# Shaping a minibinder against a DUF1990 protein

The target is a DUF1990 domain-containing protein from Agromyces, possibly a single domain of it. Its site combines a strand and adjoining loop with a helical stretch bearing hydrophobic side chains and arginines.

Target sequence: MRSEDDTPPSLLDGVRPTAGFDTSEVVRVIGEGDELWHRAAVDLLRWRVKTRSGFRVPGGAVATPGARLIVRAGILAWSVPEPVEVVAVVDEPSRVGFAYATRAGHPLDGEEAFVLDRTADGVIALTIRSRSRAAAYGPWRRAYPLLRIAQRVTRWRYLHALR

Starting minibinder, 74 residues: MSRRPLLSEAKLAELEAGFDEAMEEMGEAAVESFYRFVTSLILVVGRLLGLSEAEIRREQRRFRRVLERWKRRR

Modelled complex:
């Protein structure tokens, strides 16, 4: 049960401009057909959007509500711990996805979601949504302008992670 | 047109304050980790923006000098 006025809308359903946050929604058609759908849905729930995009996720992790883990950003020379918690999962015949939120120690404050949708025609699209701002405390918050630019590269890699 | 540096003097001052915060909260190892993180961000962002390798190294040296200054005043 969510609190009425203090909780942003679930990123699984959409994102709107939110004061104090940088928001993003990017979408890519990745293909069509049942074989791709089933493979991509499994890959998504196993964090492969992240692990194919330069992040390390604990082995065997599956996106389940409430799961807490440390994702490590290994883009180029970095290995930065990113504590996260899965806050929502959808696993339906035509829609599979999850959203996670940052936890204390993460360089950012916010949420991110990966959603696969399949049309009646079998066309498959991956949507990446985010709502983020600089961390409230700690030295990482001072690098937020650089992080925001790096996020654009990362979102492009996410869109291509499931083919 | 003049080439604007990737890191303005104001941004370098903000990053110098990050060394203070890292030291206060997490000690010298955290200062080194923050330095390495920002140095890597400069590389990634520089390449995204089309800077040459030489331009990226110059920006990284500007940030290195901030760390050295911070160490001297401590």
């Amino acid at each position: 049960m969510r609190s009425e006025d203090d909780t942003p809308p679930s990123l699984l359903d959409g994102v709107r401009p939110t004061a104090g946050f940088d928001t993003s929604e990017v979408v890519r058609v990745i293909g069509e057909g049942d074989e791709l759908w089933h493979r991509a849905a499994v890959d998504l729930l196993r964090w492969r959007v992240k692990t194919r995009s330069g992040f390390r996720v604990p082995g065997g992790a599956v996106a389940t509500p409430g799961a807490r883990l440390i994702v490590r950003a290994g883009i180029l020379a970095w290995s930065v711990p990113e504590p996260v918690e899965v806050v929502a999962v959808v696993d339906e015949p035509s829609r599979v996805g999850f959203a996670y939120a940052t936890r204390a120690g993460h360089p950012l404050d916010g949420e991110e979601a990966f959603v696969l949708d399949r049309t009646a025609d079998g066309v498959i699209a991956l949507t990446i949504r985010s709502r983020s701002r600089a961390a409230a405390y700690g030295p990482w918050r001072r690098a937020y302008p650089l992080l925001r630019i790096a996020q654009r590269v990362t979102r492009w890699r996410y869109l291509h992670a499931l083919r | 047109m003049s080439r604007r540096p990737l890191l303005s003097e104001a941004k370098l001052a903000e990053l110098e304050a990050g060394f203070d915060e890292a030291m206060e909260e997490m000690g010298e190892a955290a200062v080194e980790s923050f330095y390495r993180f920002v140095t890597s961000l400069i590389l990634v962002v520089g390449r995204l923006l089309g800077l040459s390798e030489a331009e990226i190294r110059r920006e990284q040296r500007r940030f290195r000098r901030v760390l050295e200054r911070w160490k001297r005043r401590r």

Every structure and change in binding here is predicted by computation rather than measured. Substitutions are always in the binder, and residues numbered 75 or higher belong to the target. Each step is compared with the working design, the best so far.

## 1. A22→E + F37→L

Problem: Binder A22, in the first helix, rests on target P139, while F37, in the second, meets V80, W140 and L147. What does A22→E + F37→L do?

Solution: The modelled interface deteriorates sharply, and no reliable binding position emerges. Either the added charge or the lost ring could be responsible.

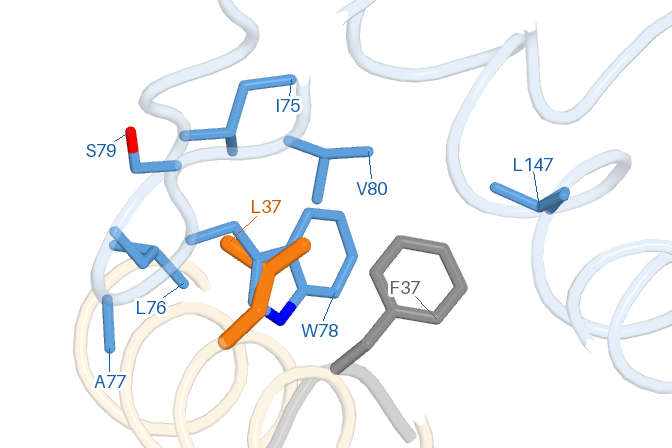
F37→L overlaid on the earlier pose near W78, V80 and L147, with the old side chain gray, the new orange and target residues blue. The close-ups each come from a single predicted structure, whose polar contacts are dashed; a bond that most other predictions lack is treated as absent in the text.

## 2. A17→D + L41→Y

Problem: A17, in the first helix, touches target R142, and L41, in the second, lies against L146 and L147. How does A17→D + L41→Y fare?

Solution: It is a far poorer predicted binder, with uncertain placement. Tyrosine may crowd the target's leucines, though the aspartate could also be at fault.

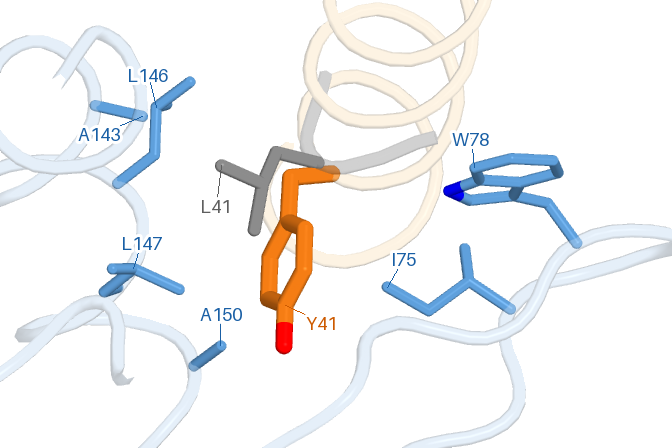
L41→Y beside target I75, L146 and L147.

## 3. S40→I

Problem: S40, in the second helix, only grazes target A77 and W78. What follows from S40→I?

Solution: The modelled interface deteriorates. No dependable pose shows why, but a branched, nonpolar side chain may fit badly here.

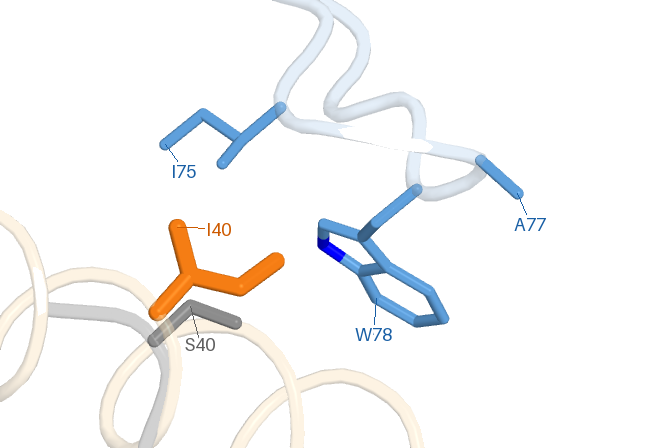
S40→I near target I75, A77 and W78.

## 4. E25→K + F37→W

Problem: E25, in the first helix, brushes target G138 and P139, and F37 contacts V80, W140 and L147. What about E25→K + F37→W?

Solution: The result is a much poorer predicted binder that cannot be placed reliably. Charge reversal and the larger ring are both possible causes.

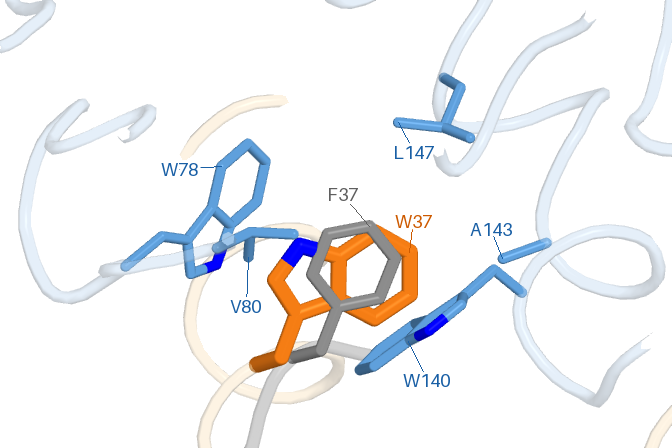
F37→W overlaid on the earlier pose near target V80, W140 and L147.

## 5. F37→R

Problem: F37→R puts a charged side chain where the ring meets target V80, W140 and L147. What happens?

Solution: The modelled interface improves, and R37 joins the working design. It lies against W78, V80 and W140 and hydrogen-bonds to the S79 backbone. Arginine's long stem probably supplies packing while its tip satisfies the strand. Among other shifts, binder V38 gains contact with W140.

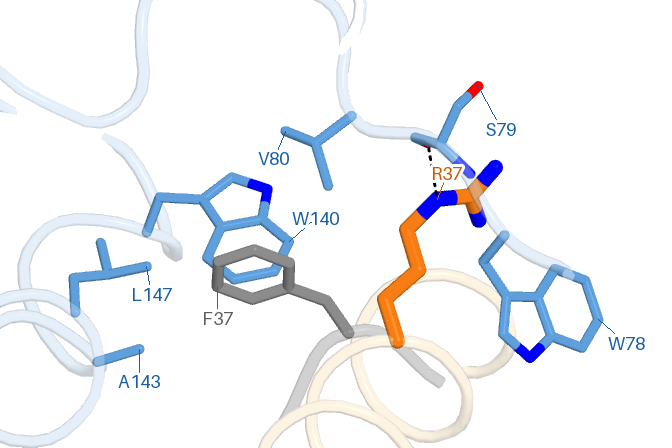
F37→R among target W78, S79, V80 and W140.

## 6. V44→W

Problem: V44, in the second helix, sits against target L76. What does V44→W bring?

Solution: The modelled interface deteriorates greatly, leaving no trustworthy pose. Tryptophan is probably too bulky for this space.

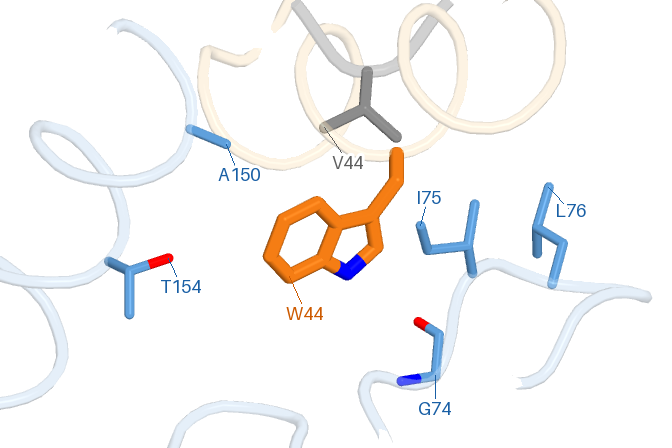
V44→W near target L76 and A150.

## 7. K11→Q + E21→D

Problem: In the first helix, K11 skims target P145, while E21 touches G138 and P139 and forms salt bridges with R141 and R142. How does K11→Q + E21→D compare?

Solution: This is a better predicted binder, and both substitutions are kept. Q11 settles against P145, and D21 retains all of glutamate's partners. Shedding a positive charge near the target's arginines may help, as may the shorter acid, but neither is tested alone.

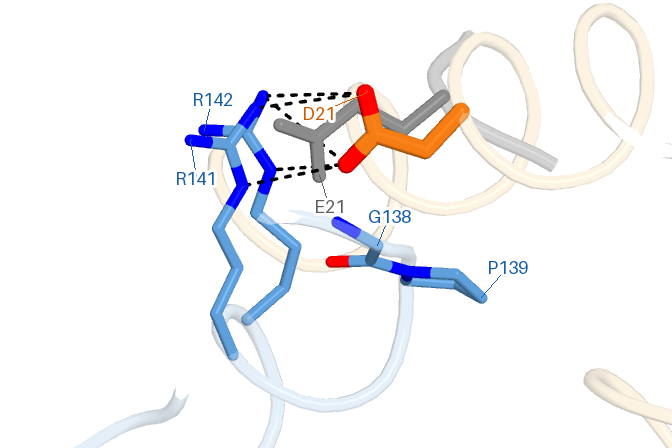
E21→D beside target G138, P139, R141 and R142.

## 8. L15→H

Problem: L15, in the first helix, covers target A143. What is the effect of L15→H?

Solution: The variant is a far poorer predicted binder, with no settled position. A polar ring probably replaces leucine's hydrophobic contact poorly.

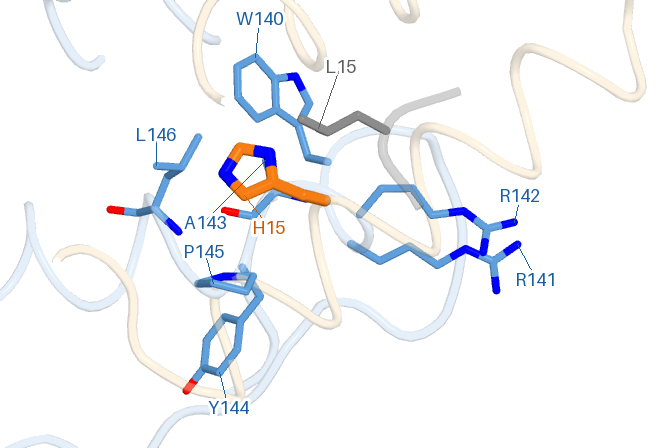
L15→H overlaid on the earlier pose near target R142, A143 and L146.

## 9. E25→N

Problem: Binder E25 scarcely reaches target G138 and P139. What comes of E25→N?

Solution: The modelled interface deteriorates, and N25 makes no lasting target contact. The contacts do not explain this, though longer-range attraction to the target's arginines may be lost.

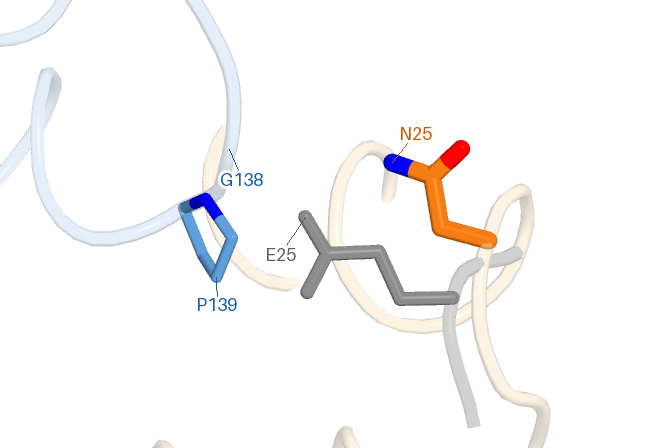
E25→N near target G138 and P139.

## 10. D21→F

Problem: D21 touches target G138 and P139 and pairs with R141 and R142. How does D21→F fare?

Solution: A much poorer predicted binder results, without a credible pose. Phenylalanine cannot form salt bridges, and its bulk may add to the cost.

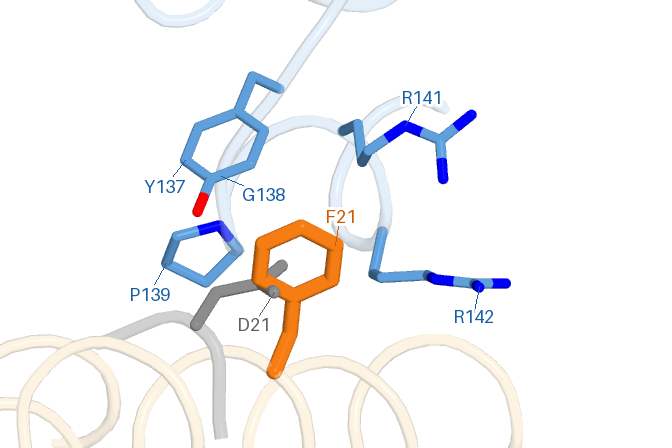
D21→F near target P139, R141 and R142.

## 11. R37→F

Problem: R37 now contacts target W78 and W140 and bonds to the S79 backbone. What does the reversal R37→F do in this setting?

Solution: The modelled interface deteriorates. The ring reaches V80, P107, W140 and L147, but this apparently fails to repay the lost hydrogen bond and W78 contact.

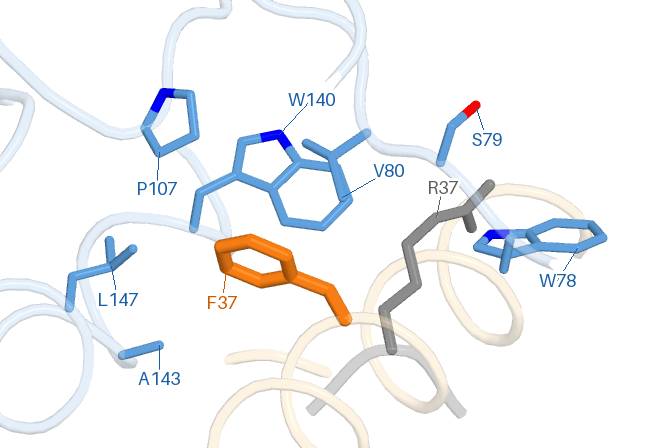
R37→F among target S79, V80, P107 and W140.

## 12. R37→Y

Problem: With R37 still against target W78, S79 and W140, what does R37→Y change?

Solution: The modelled interface holds about level, and the working design keeps arginine. Tyrosine meets V80, W140 and A143 without the S79 bond, while contacts shift elsewhere. A long side chain with a polar tip seems able to fit in more than one way.

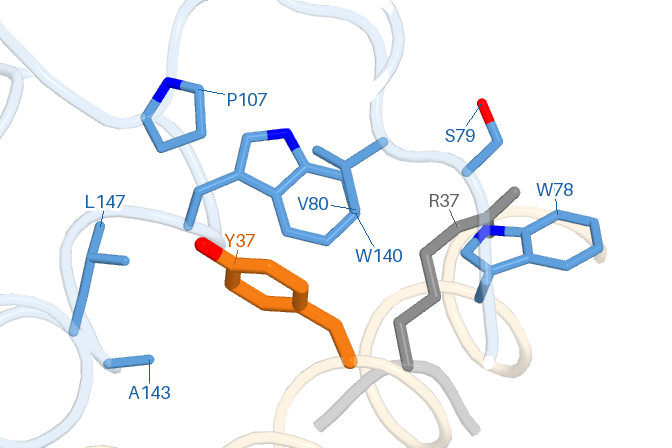
R37→Y among target V80, W140 and A143.

## 13. L15→V

Problem: L15→V shortens the hydrophobic side chain resting on target A143. What is the outcome?

Solution: The modelled interface deteriorates steeply. V15 loses A143 and only grazes R142, and binder L43 leaves L76. Together with the histidine result, this suggests that both reach and nonpolar character matter.

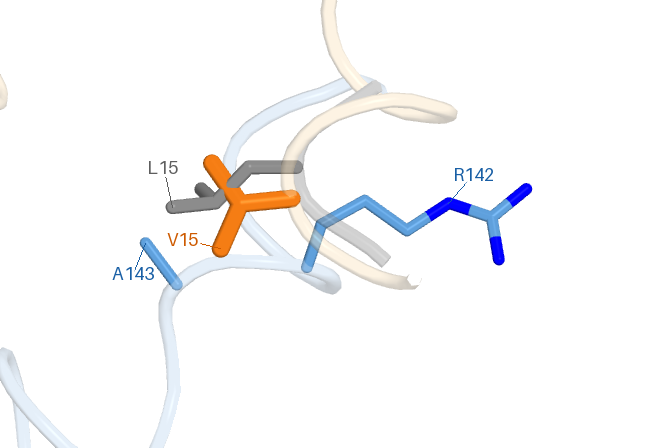
L15→V beside target R142 and A143.

## 14. G18→F + R36→S

Problem: G18, in the first helix, lightly touches target P139 and R142, and R36, in the second, leans on W78. What follows from G18→F + R36→S?

Solution: It is a far poorer predicted binder, and its placement is unresolved. The ring may clash where glycine allows close approach, or serine may give up useful packing.

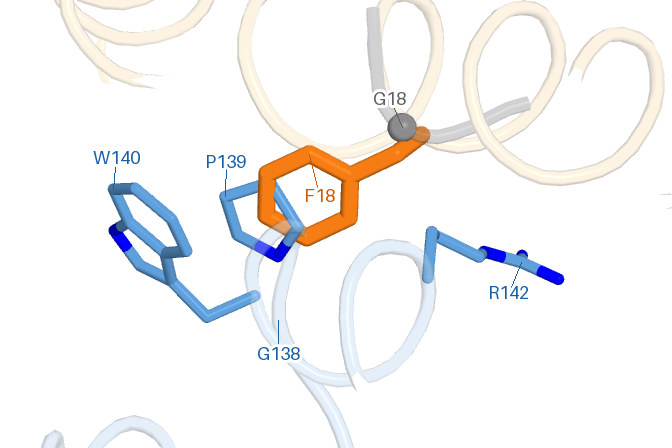
G18→F overlaid on the earlier pose near target P139, W140 and R142.

## 15. D21→T + R37→K

Problem: D21 pairs with target R141 and R142, while R37 engages W78, S79 and W140. How does D21→T + R37→K compare?

Solution: The modelled interface deteriorates severely. Lysine preserves arginine's contacts, whereas threonine stays on G138 and P139 but loses both salt bridges. That loss is the likelier cause, although the step does not isolate it.

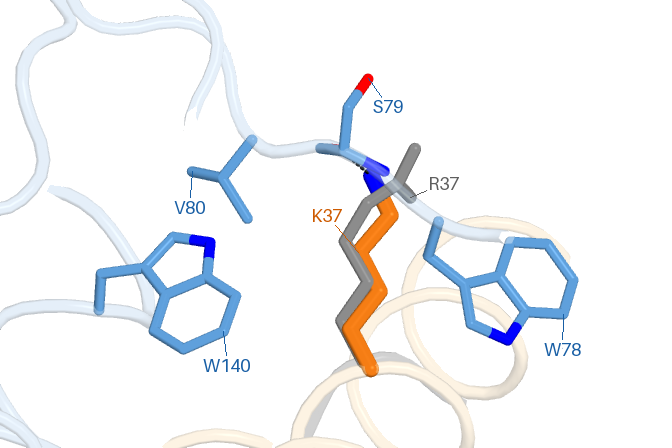
R37→K among target W78, S79 and W140.

## 16. L48→F

Problem: L48, in the second helix, touches target V153. What does L48→F do?

Solution: It gives a better predicted binder, and F48 is carried forward. The ring spans I149, R152 and V153, probably covering this helix more fully. Binder S40 also gains a hydrogen bond to W78.

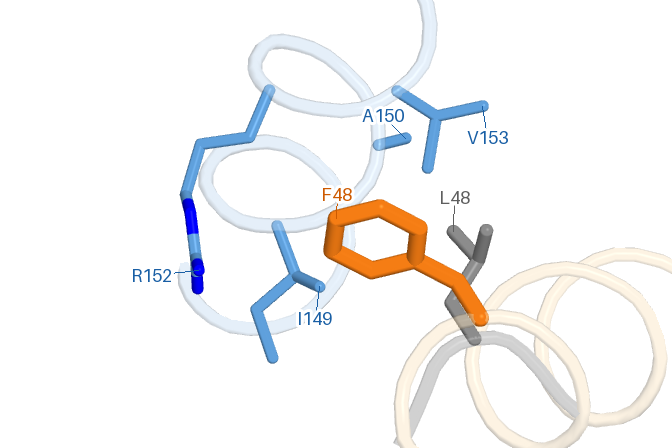
L48→F beside target I149, R152 and V153.

## 17. Q11→L

Problem: Binder Q11 rests on target P145. What happens with Q11→L?

Solution: The modelled interface is about as good as before, so Q11 stays. Leucine touches both P145 and L146, and the position seems to accept either uncharged side chain.

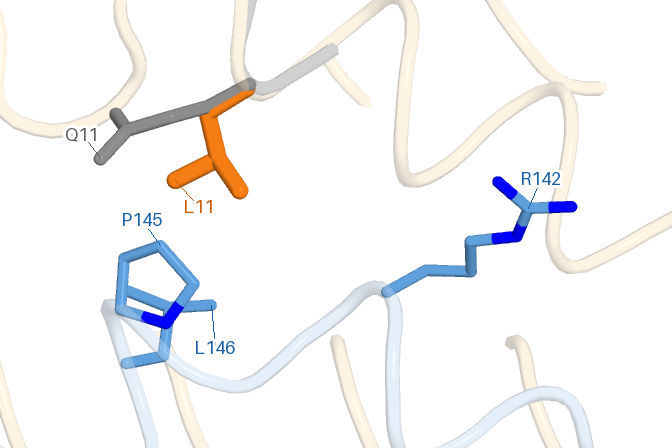
Q11→L near target P145 and L146.

## 18. F34→L

Problem: F34, in the second helix, lies against target P139 and W140. How does F34→L fare?

Solution: This is a much poorer predicted binder. Leucine keeps both partners, but packing is lost between binder E14 and R142, D21 and G138, and V45 and L146. The broad ring may help seat both binder helices.

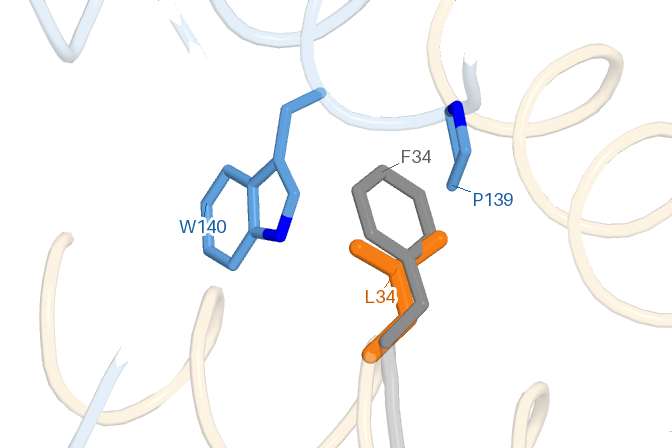
F34→L beside target P139 and W140.

## What the target wants

The best design carries K11→Q + E21→D + F37→R + L48→F. It is a far better predicted binder than the start, with a confidently modelled interface.

Final sequence: MSRRPLLSEAQLAELEAGFDDAMEEMGEAAVESFYRRVTSLILVVGRFLGLSEAEIRREQRRFRRVLERWKRRR

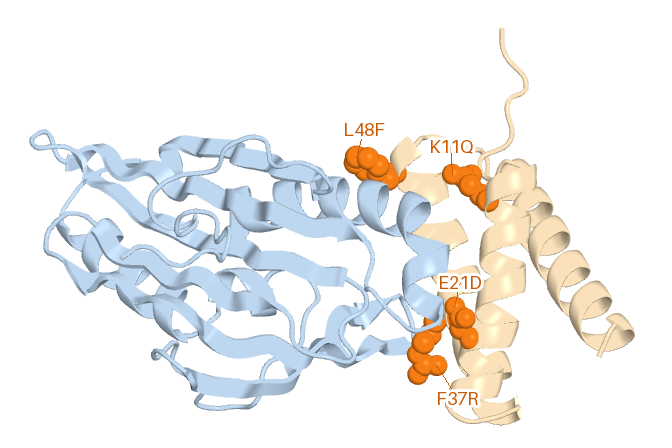
The final complex, with the target pale blue, the binder pale orange and side chains that differ from the start as orange spheres.

On the binder's first helix, the predictions favor an acid at 21 facing target R141 and R142, and leucine at 15 against A143. Glutamate is preferred to asparagine at 25, while glutamine and leucine serve about equally at 11.

On the second helix, they favor phenylalanine at 34, against P139 and W140, and at 48, across I149, R152 and V153. Position 37 suits arginine or tyrosine, both of which combine packing with a polar tip.

The predictions argue against removing the acid at 21, shrinking the side chains at 15 or 34, and adding hydrophobic bulk at 40 or 44. Large rings at 18 and 41 also look risky, although that evidence comes only from paired substitutions.